The target was a chagasin-domain protein (proteinase inhibitor family I42) from Methylococcaceae. Its binding site spanned several strands and nearby loops, mixing acidic side chains with hydrophobic patches.

Target sequence: MRLSENDSGKTVEINASNELELILPGKSTTGYVWEVSSLDLNILELSETRFIASDKAIGAGGIEIIKLHPIATGKSKVKLIFHKPFEKNELPLKTFEVTVIIKETVMNK

Starting nanobody sequence: QVQLQESGGGLVQAGGSLRLSCAASGGDEPLFIMAWFRQAPGKAREFAAGISASGRTTDYEDSVKGRFTISRDNAKNTMYLQMNSLKPEDTAVYYCAARVLLRAKIPRNEDYYDYWGKGTQVTVSS

Backbone model:
Amino acid sequence: MRLSENDSGKTVEINASNELELILPGKSTTGYVWEVSSLDLNILELSETRFIASDKAIGAGGIEIIKLHPIATGKSKVKLIFHKPFEKNELPLKTFEVTVIIKETVMNK
Amino acid sequence: QVQLQESGGGLVQAGGSLRLSCAASGGDEPLFIMAWFRQAPGKAREFAAGISASGRTTDYEDSVKGRFTISRDNAKNTMYLQMNSLKPEDTAVYYCAARVLLRAKIPRNEDYYDYWGKGTQVTVSS
Repeated sequence: MRLSENDSGKTVEINASNELELILPGKSTTGYVWEVSSLDLNILELSETRFIASDKAIGAGGIEIIKLHPIATGKSKVKLIFHKPFEKNELPLKTFEVTVIIKETVMNK
Repeated sequence: QVQLQESGGGLVQAGGSLRLSCAASGGDEPLFIMAWFRQAPGKAREFAAGISASGRTTDYEDSVKGRFTISRDNAKNTMYLQMNSLKPEDTAVYYCAARVLLRAKIPRNEDYYDYWGKGTQVTVSS
């Protein structure tokens, strides 16, 4: 399942066999990155983050892809902040949040 | 507010072993990443080892790889560093550090870490 910035605030449901990808606007040259501030690590694992620069943007960034793998059934809030990691006293420029419900996959008998 | 307390430092002969502990207390923030840094006399503080909250991702500085083992016990909010085959060059103050934000890679730059212990001295004699 793929989510974009416009999906923030939603509750989504996936099977334990599915990946969740968050595809969020990024700015590689500004020092701003997406980082996870809330996640239930008993239920979801952060498996990858990567940045893809826009080939067409002049002075713009690109996208950041955050991959989450289900490791158990359950419900997890997932919250991210878009910030400069070294600016600890600043409010995040953006936030993203989603509630993820992971269902058991019955077809794995 | 999160407080980190190191223990287990001391004096040991070269070739010996030592186990450091870092107990976390206070605050409600998740400690997504914990790490050990060390500062040898006259040197900058440097990354030694790091571990994710799940314990599934670890990273080691090259000079300690194969000799040091990082672990954590989330039920006790405690991180450990098992140090084997110790050398005089491992002599340093060892600092526990924690981060409340998660990315896939463990950061090695100390400026990423939000909370720090006061350090524990490790001295390896020849």

Residues are numbered sequentially along each chain, without an antibody scheme. The site included target Glu35 to Leu39, Leu41, Glu45 to Thr49, Ile71, Ile81 and His83, plus a loop bearing Pro85, Phe86 and Lys88. The binder met it through Phe32 in CDR1, Arg56 in CDR2 and much of CDR3. All structures and binding effects here were computed, not observed. Every substitution was made in the binder, whose starting sequence served as the first working design.

The first design combined Phe32→Ile and Leu102→Asn. Phe32 had rested against target Ser37, Ser38, Leu39 and Leu41, while Leu102 touched target Leu46 and formed a backbone-to-backbone hydrogen bond with Val36. With the working design as the baseline, the pair sharply lowered predicted affinity. No reliable binding pose emerged, so a loss of hydrophobic fit was only a possible explanation.

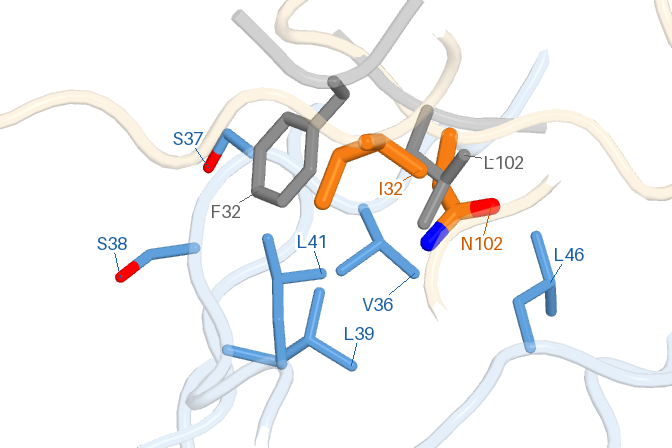
Leu102→Asn and Phe32→Ile near target Val36, Leu39, Leu41 and Leu46, with old side chains in gray, new ones in orange and target residues in blue. In every panel, a dashed line is a polar contact in that particular model; the text counts only contacts that most of the models share.

Next came Leu101→Phe and Asn109→Phe. Leu101 had lain against target Glu35, Ser37 and Ile81, and Asn109 grazed target Phe86. Predicted affinity stayed about the same, and the pair was not kept. Phe101 additionally reached target His83 and Phe109 settled against target Phe86, but the extra contact brought no evident benefit.

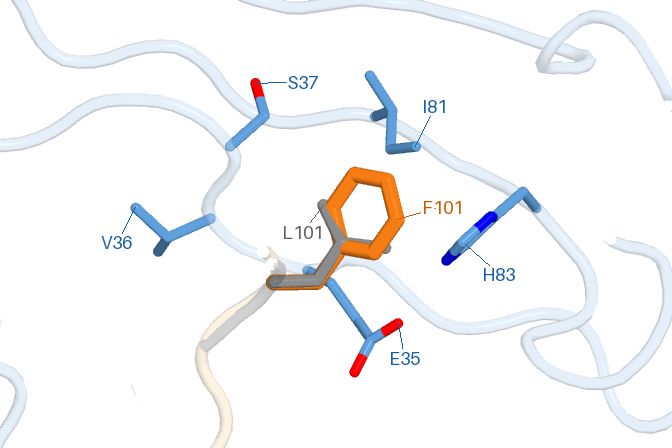
Leu101→Phe beside target Glu35, Ser37, Ile81 and His83.

Phe32→His and Asp111→Pro altered the ring lying between target Ser37 and Leu41, and an aspartate that touched target Phe86 and made a backbone hydrogen bond to Lys88. All told, the variant was expected to bind more weakly. His32 retained only target Leu41, and Pro111 kept Phe86 but lost the hydrogen bond. Either loss could have mattered.

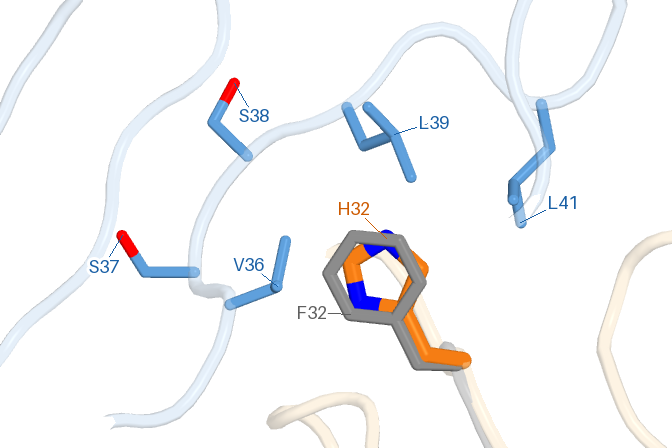
Phe32→His beside target Ser37, Ser38, Leu39 and Leu41.

Phe32→Glu and Asp111→Gly changed the same contacts, at the target's Leu39–Leu41 patch and its Phe86 loop. Introduced into this binder, they severely impaired modelled binding. The complex could not be modelled with confidence. A carboxylate beside leucines, on an already acidic surface, was a plausible liability.

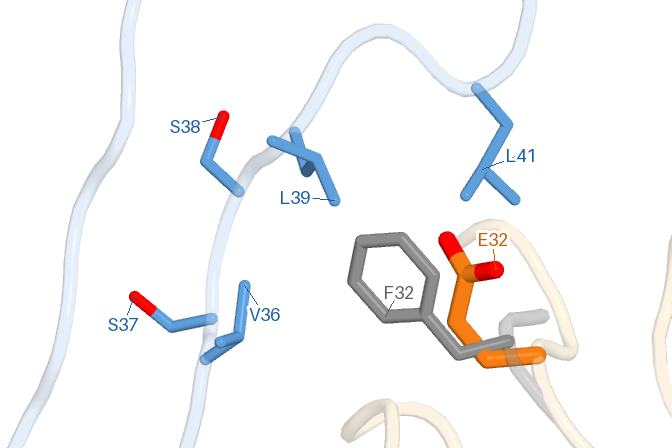
Phe32→Glu near target Ser37, Ser38, Leu39 and Leu41.

Another design paired Ala53→Arg with Asp111→Gly. Ala53, in CDR2, had brushed target Leu41, while Asp111 met target Phe86 and Lys88. Predicted binding went up, and this became the working design. Arg53 still only brushed Leu41, and Gly111 kept the Lys88 hydrogen bond while giving up Phe86. The contacts did not explain the gain, though a more positive binder may have suited the acidic site. The result also pointed to Glu32 as the previous design's likely problem.

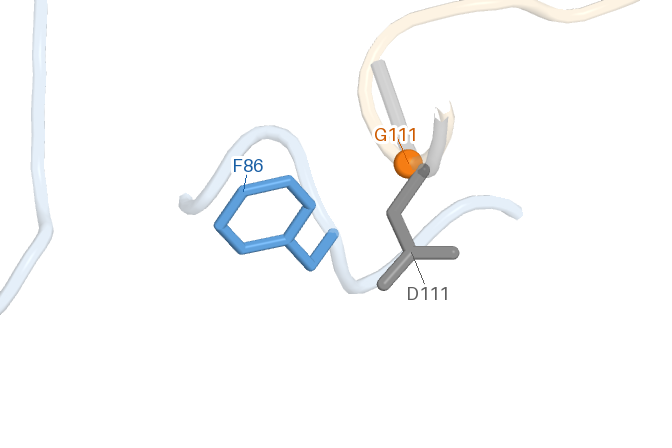
Asp111→Gly beside target Phe86.

Leu102→Gly and Tyr112→Ile followed, both in CDR3. Leu102 now lay against target Val36, Leu41 and Leu46, and Tyr112 against target Pro85 and Phe86. Edited this way, the binder was predicted to bind less strongly. Gly102 kept only the backbone bond to Val36, and Ile112 no longer reached Pro85, suggesting that too little hydrophobic surface was covered.

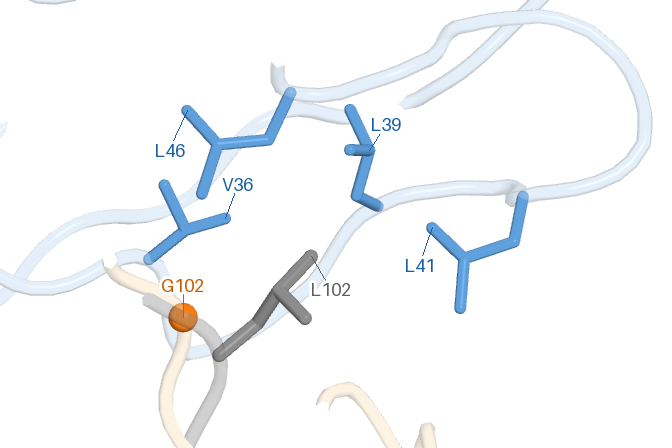
Leu102→Gly among target Val36, Leu39, Leu41 and Leu46.

Arg56→Tyr and Arg99→His replaced arginines that formed salt bridges with target Glu45 and Glu35, respectively; Arg56 also hydrogen-bonded to the target's Leu41 backbone. Relative to the working design, they lowered computed affinity. Tyr56 merely rested on Glu45, His99 hydrogen-bonded to Glu35, and binder Arg103 lost its own bridge to Glu35. These glutamates seemed to prefer positively charged partners.

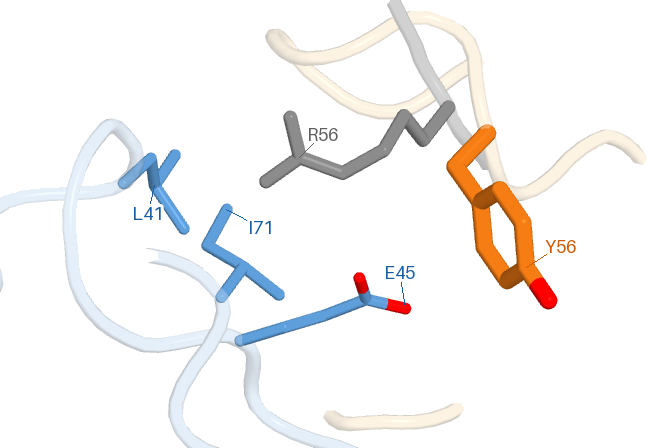
Arg56→Tyr near target Leu41, Glu45 and Ile71.

Phe32→Met came with Arg103→Lys. Phe32 had contacted target Ser37 and Leu41, while Arg103 both lay against target Glu35 and paired with its charge. Predicted affinity went down. Met32 only skimmed target Leu39 and Leu41, and Lys103 kept the salt bridge without the packing. Preserving hydrophobicity and charge was apparently not enough when shape changed.

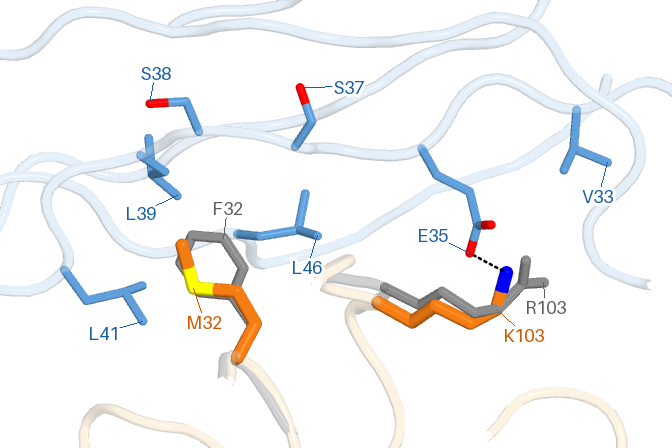
Phe32→Met and Arg103→Lys with target Glu35, Ser37, Leu39 and Leu41.

Arg56→Asp and Leu102→Trp changed the partner of target Glu45 and the leucine among target Val36, Leu41 and Leu46. Overall, the variant was expected to bind far more weakly. No dependable pose was found. Aspartate may have repelled Glu45, or tryptophan may have been too bulky.

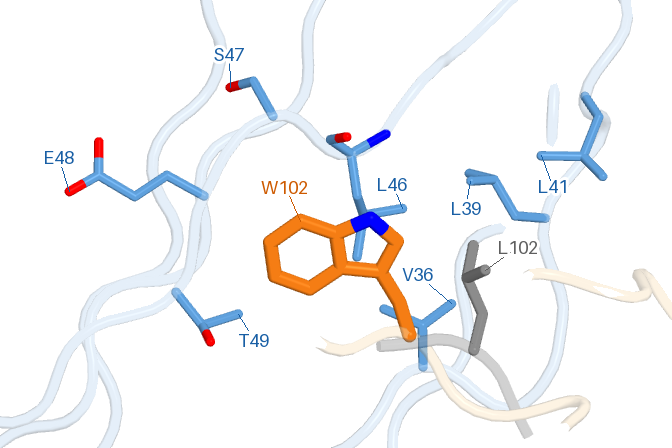
Leu102→Trp near target Val36, Leu39, Leu41 and Leu46.

Next were Phe32→Leu, at target Ser37 and Leu41, and Gly111→Thr, at the backbone bond to target Lys88. Together they impaired predicted binding. Leu32 made only glancing contact with target Val36 and Ser37. Thr111 met target Phe86, while binder Asn109 lost its contact there. Leucine seemed a poor stand-in for the flat ring, and threonine may have displaced Asn109.

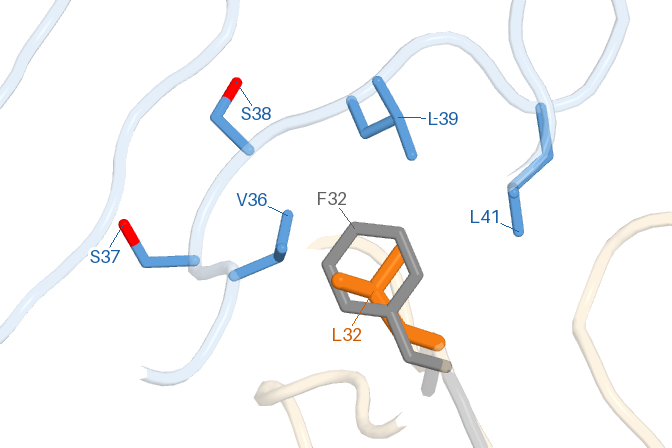
Phe32→Leu beside target Val36, Ser37, Leu39 and Leu41.

Thr57→Asn and Val100→Thr involved a CDR2 residue with no persistent target contact and a CDR3 residue that grazed target Val36 and Ser37. Computed binding went up, and both joined the working design. Their contacts were essentially unchanged and offered no explanation; an effect on loop conformation was possible.

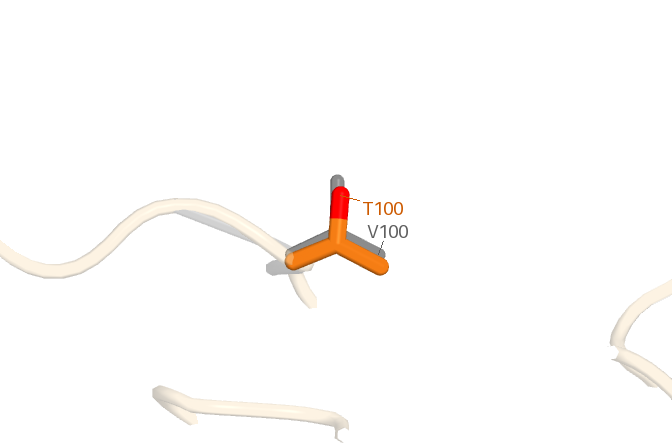
Val100→Thr, with no target residue near enough to be drawn.

Arg103→Lys was then paired with Tyr112→Glu. Arg103 had bridged to target Glu35, and Tyr112 had covered target Pro85 and Phe86. With these substitutions, the binder was predicted to bind much less strongly. Lys103 preserved the arginine's contacts, but Glu112 lost Pro85 and sat close to the negative charge of Glu35, making it the likelier cause.

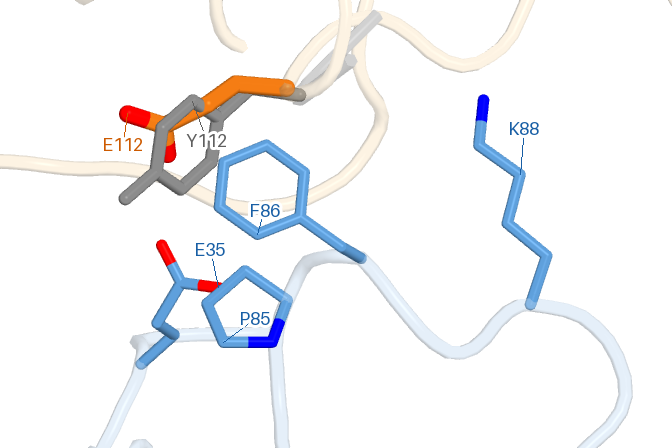
Tyr112→Glu near target Glu35, Pro85, Phe86 and Lys88.

Leu101→Phe and Gly111→Val changed the leucine on target Glu35, Ser37 and Ile81 and the glycine bonded to target Lys88. Against the working design, they lowered predicted affinity. Phe101 again added target His83, while Val111 took over the target Phe86 contact from binder Asn109. Since Phe101 had been tolerated in another pairing, suspicion fell on valine.

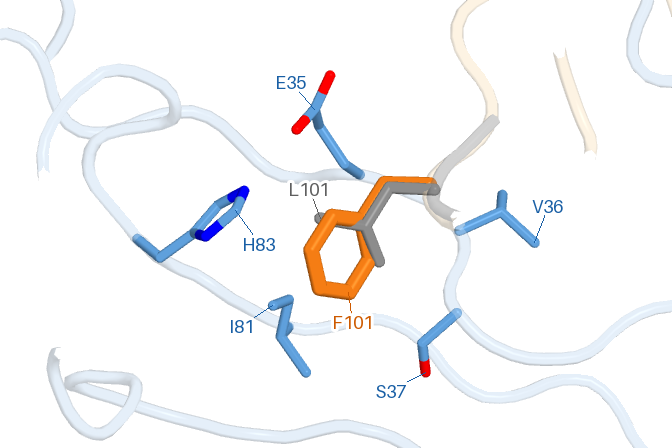
Leu101→Phe with target Glu35, Val36, Ser37, Ile81 and His83.

Arg53→Ala and Gly111→Asp restored two starting residues. By now Arg53 lay against target Leu41, and Gly111 still bonded to target Lys88. Predicted affinity fell. Ala53 scarcely reached Leu41, and Asp111 met target Phe86 as binder Asn109 lost it. Both the packing change and the reduced positive charge could have contributed.

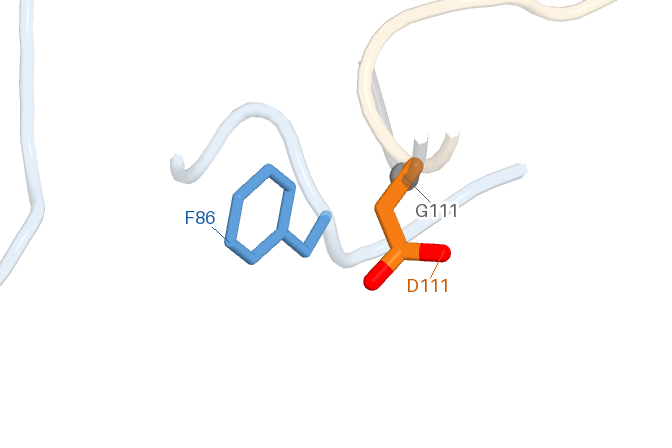
Gly111→Asp beside target Phe86.

Leu102→Ile and Gly111→Ala altered the residues that met target Leu41 and Leu46, and target Lys88, respectively. All told, modelled binding was weaker. Ile102 kept its backbone bond and touched target Val36 and Leu46, but missed Leu41. Ala111 lost the Lys88 bond and replaced binder Asn109 against target Phe86. Even small changes in shape appeared to matter at one or both positions.

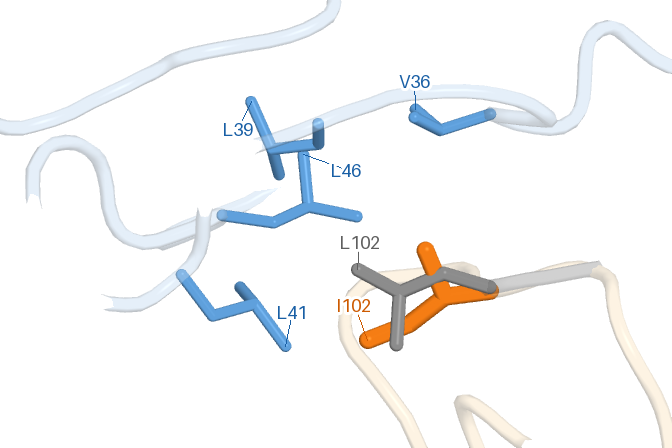
Leu102→Ile among target Val36, Leu39, Leu41 and Leu46.

Leu102→Tyr came with Ala104→Leu. Leu102 had rested on target Leu41 and Leu46, and Ala104 on target Leu46 and Glu48. Introduced together, they improved predicted binding and entered the working design. Tyr102 kept the backbone bond, contacted target Val36, Leu39, Leu41 and Leu46, and hydrogen-bonded to Glu45. Leu104 retained alanine's partners, and binder Arg56 gained packing against target Glu45 and Ile71. Tyrosine plausibly suited a hydrophobic patch with an acidic rim, though its effect could not be separated from that of Leu104.

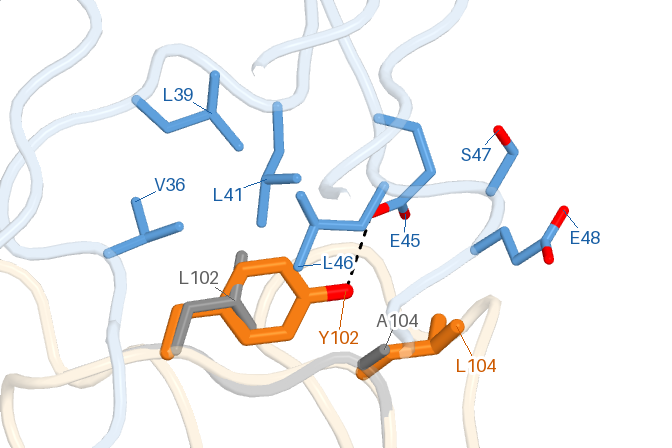
Leu102→Tyr and Ala104→Leu with target Val36, Leu39, Leu41, Glu45, Leu46 and Glu48.

Leu101→Thr and Arg103→Thr replaced the leucine against target Glu35, Ser37 and Ile81 and an arginine bridging to Glu35. Predicted binding went down. Thr101 gained a hydrogen bond to Glu35 but lost Ser37, and Thr103 touched Glu35 without pairing charges. The new bond probably did not repay those losses.

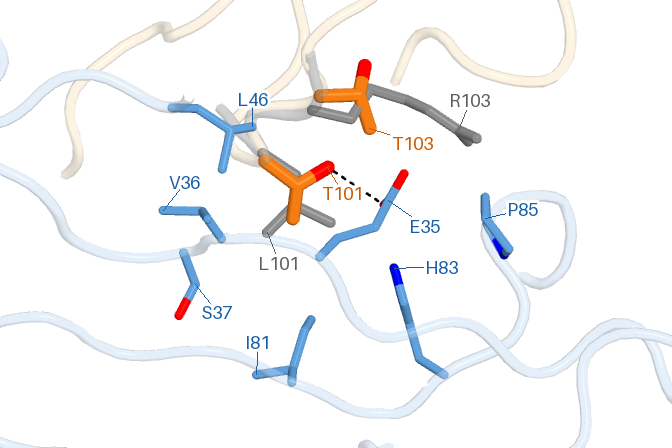
Leu101→Thr and Arg103→Thr near target Glu35, Ser37 and Ile81.

The best design overall carried Ala53→Arg, Thr57→Asn, Val100→Thr, Leu102→Tyr, Ala104→Leu and Asp111→Gly. It was predicted to bind far better than the starting nanobody, with a confidently modelled interface.

Final sequence: QVQLQESGGGLVQAGGSLRLSCAASGGDEPLFIMAWFRQAPGKAREFAAGISRSGRNTDYEDSVKGRFTISRDNAKNTMYLQMNSLKPEDTAVYYCAARTLYRLKIPRNEGYYDYWGKGTQVTVSS

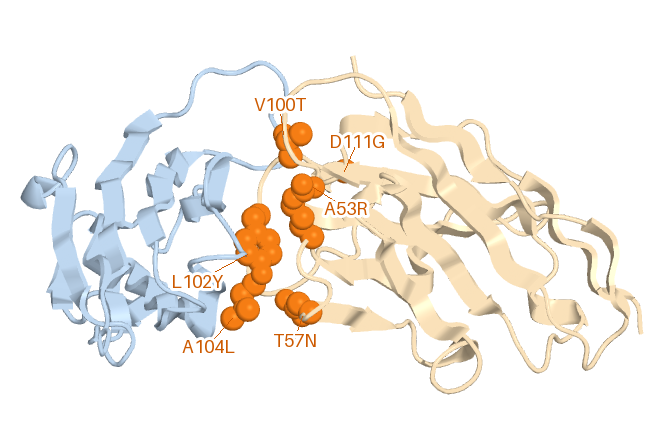
The whole final complex, with the target in pale blue, the binder in pale orange and side chains that differ from the start as orange spheres.

The predictions favored a binder that covered the target's hydrophobic patch of Val36, Leu39, Leu41 and Leu46, using Phe32 and Tyr102 with Leu104 alongside, and kept the backbone bond from position 102 to target Val36. They favored arginines facing the glutamates: binder Arg56 at target Glu45, and binder Arg99 and Arg103 at target Glu35, with binder Leu101 lying nearby on target Ile81. At the target's Pro85–Lys88 loop, the preferred binder offered an aromatic Tyr112, a salt bridge from Asp114, and a glycine at 111 that seemed to leave room for Asn109.

The predictions disfavored designs that replaced Phe32, put acidic residues at binder positions 32, 56 or 112, gave up the arginine salt bridges, shrank position 102 or put tryptophan there, or restored a side chain at 111. Because substitutions always came in pairs, each of these single-position preferences remained an inference.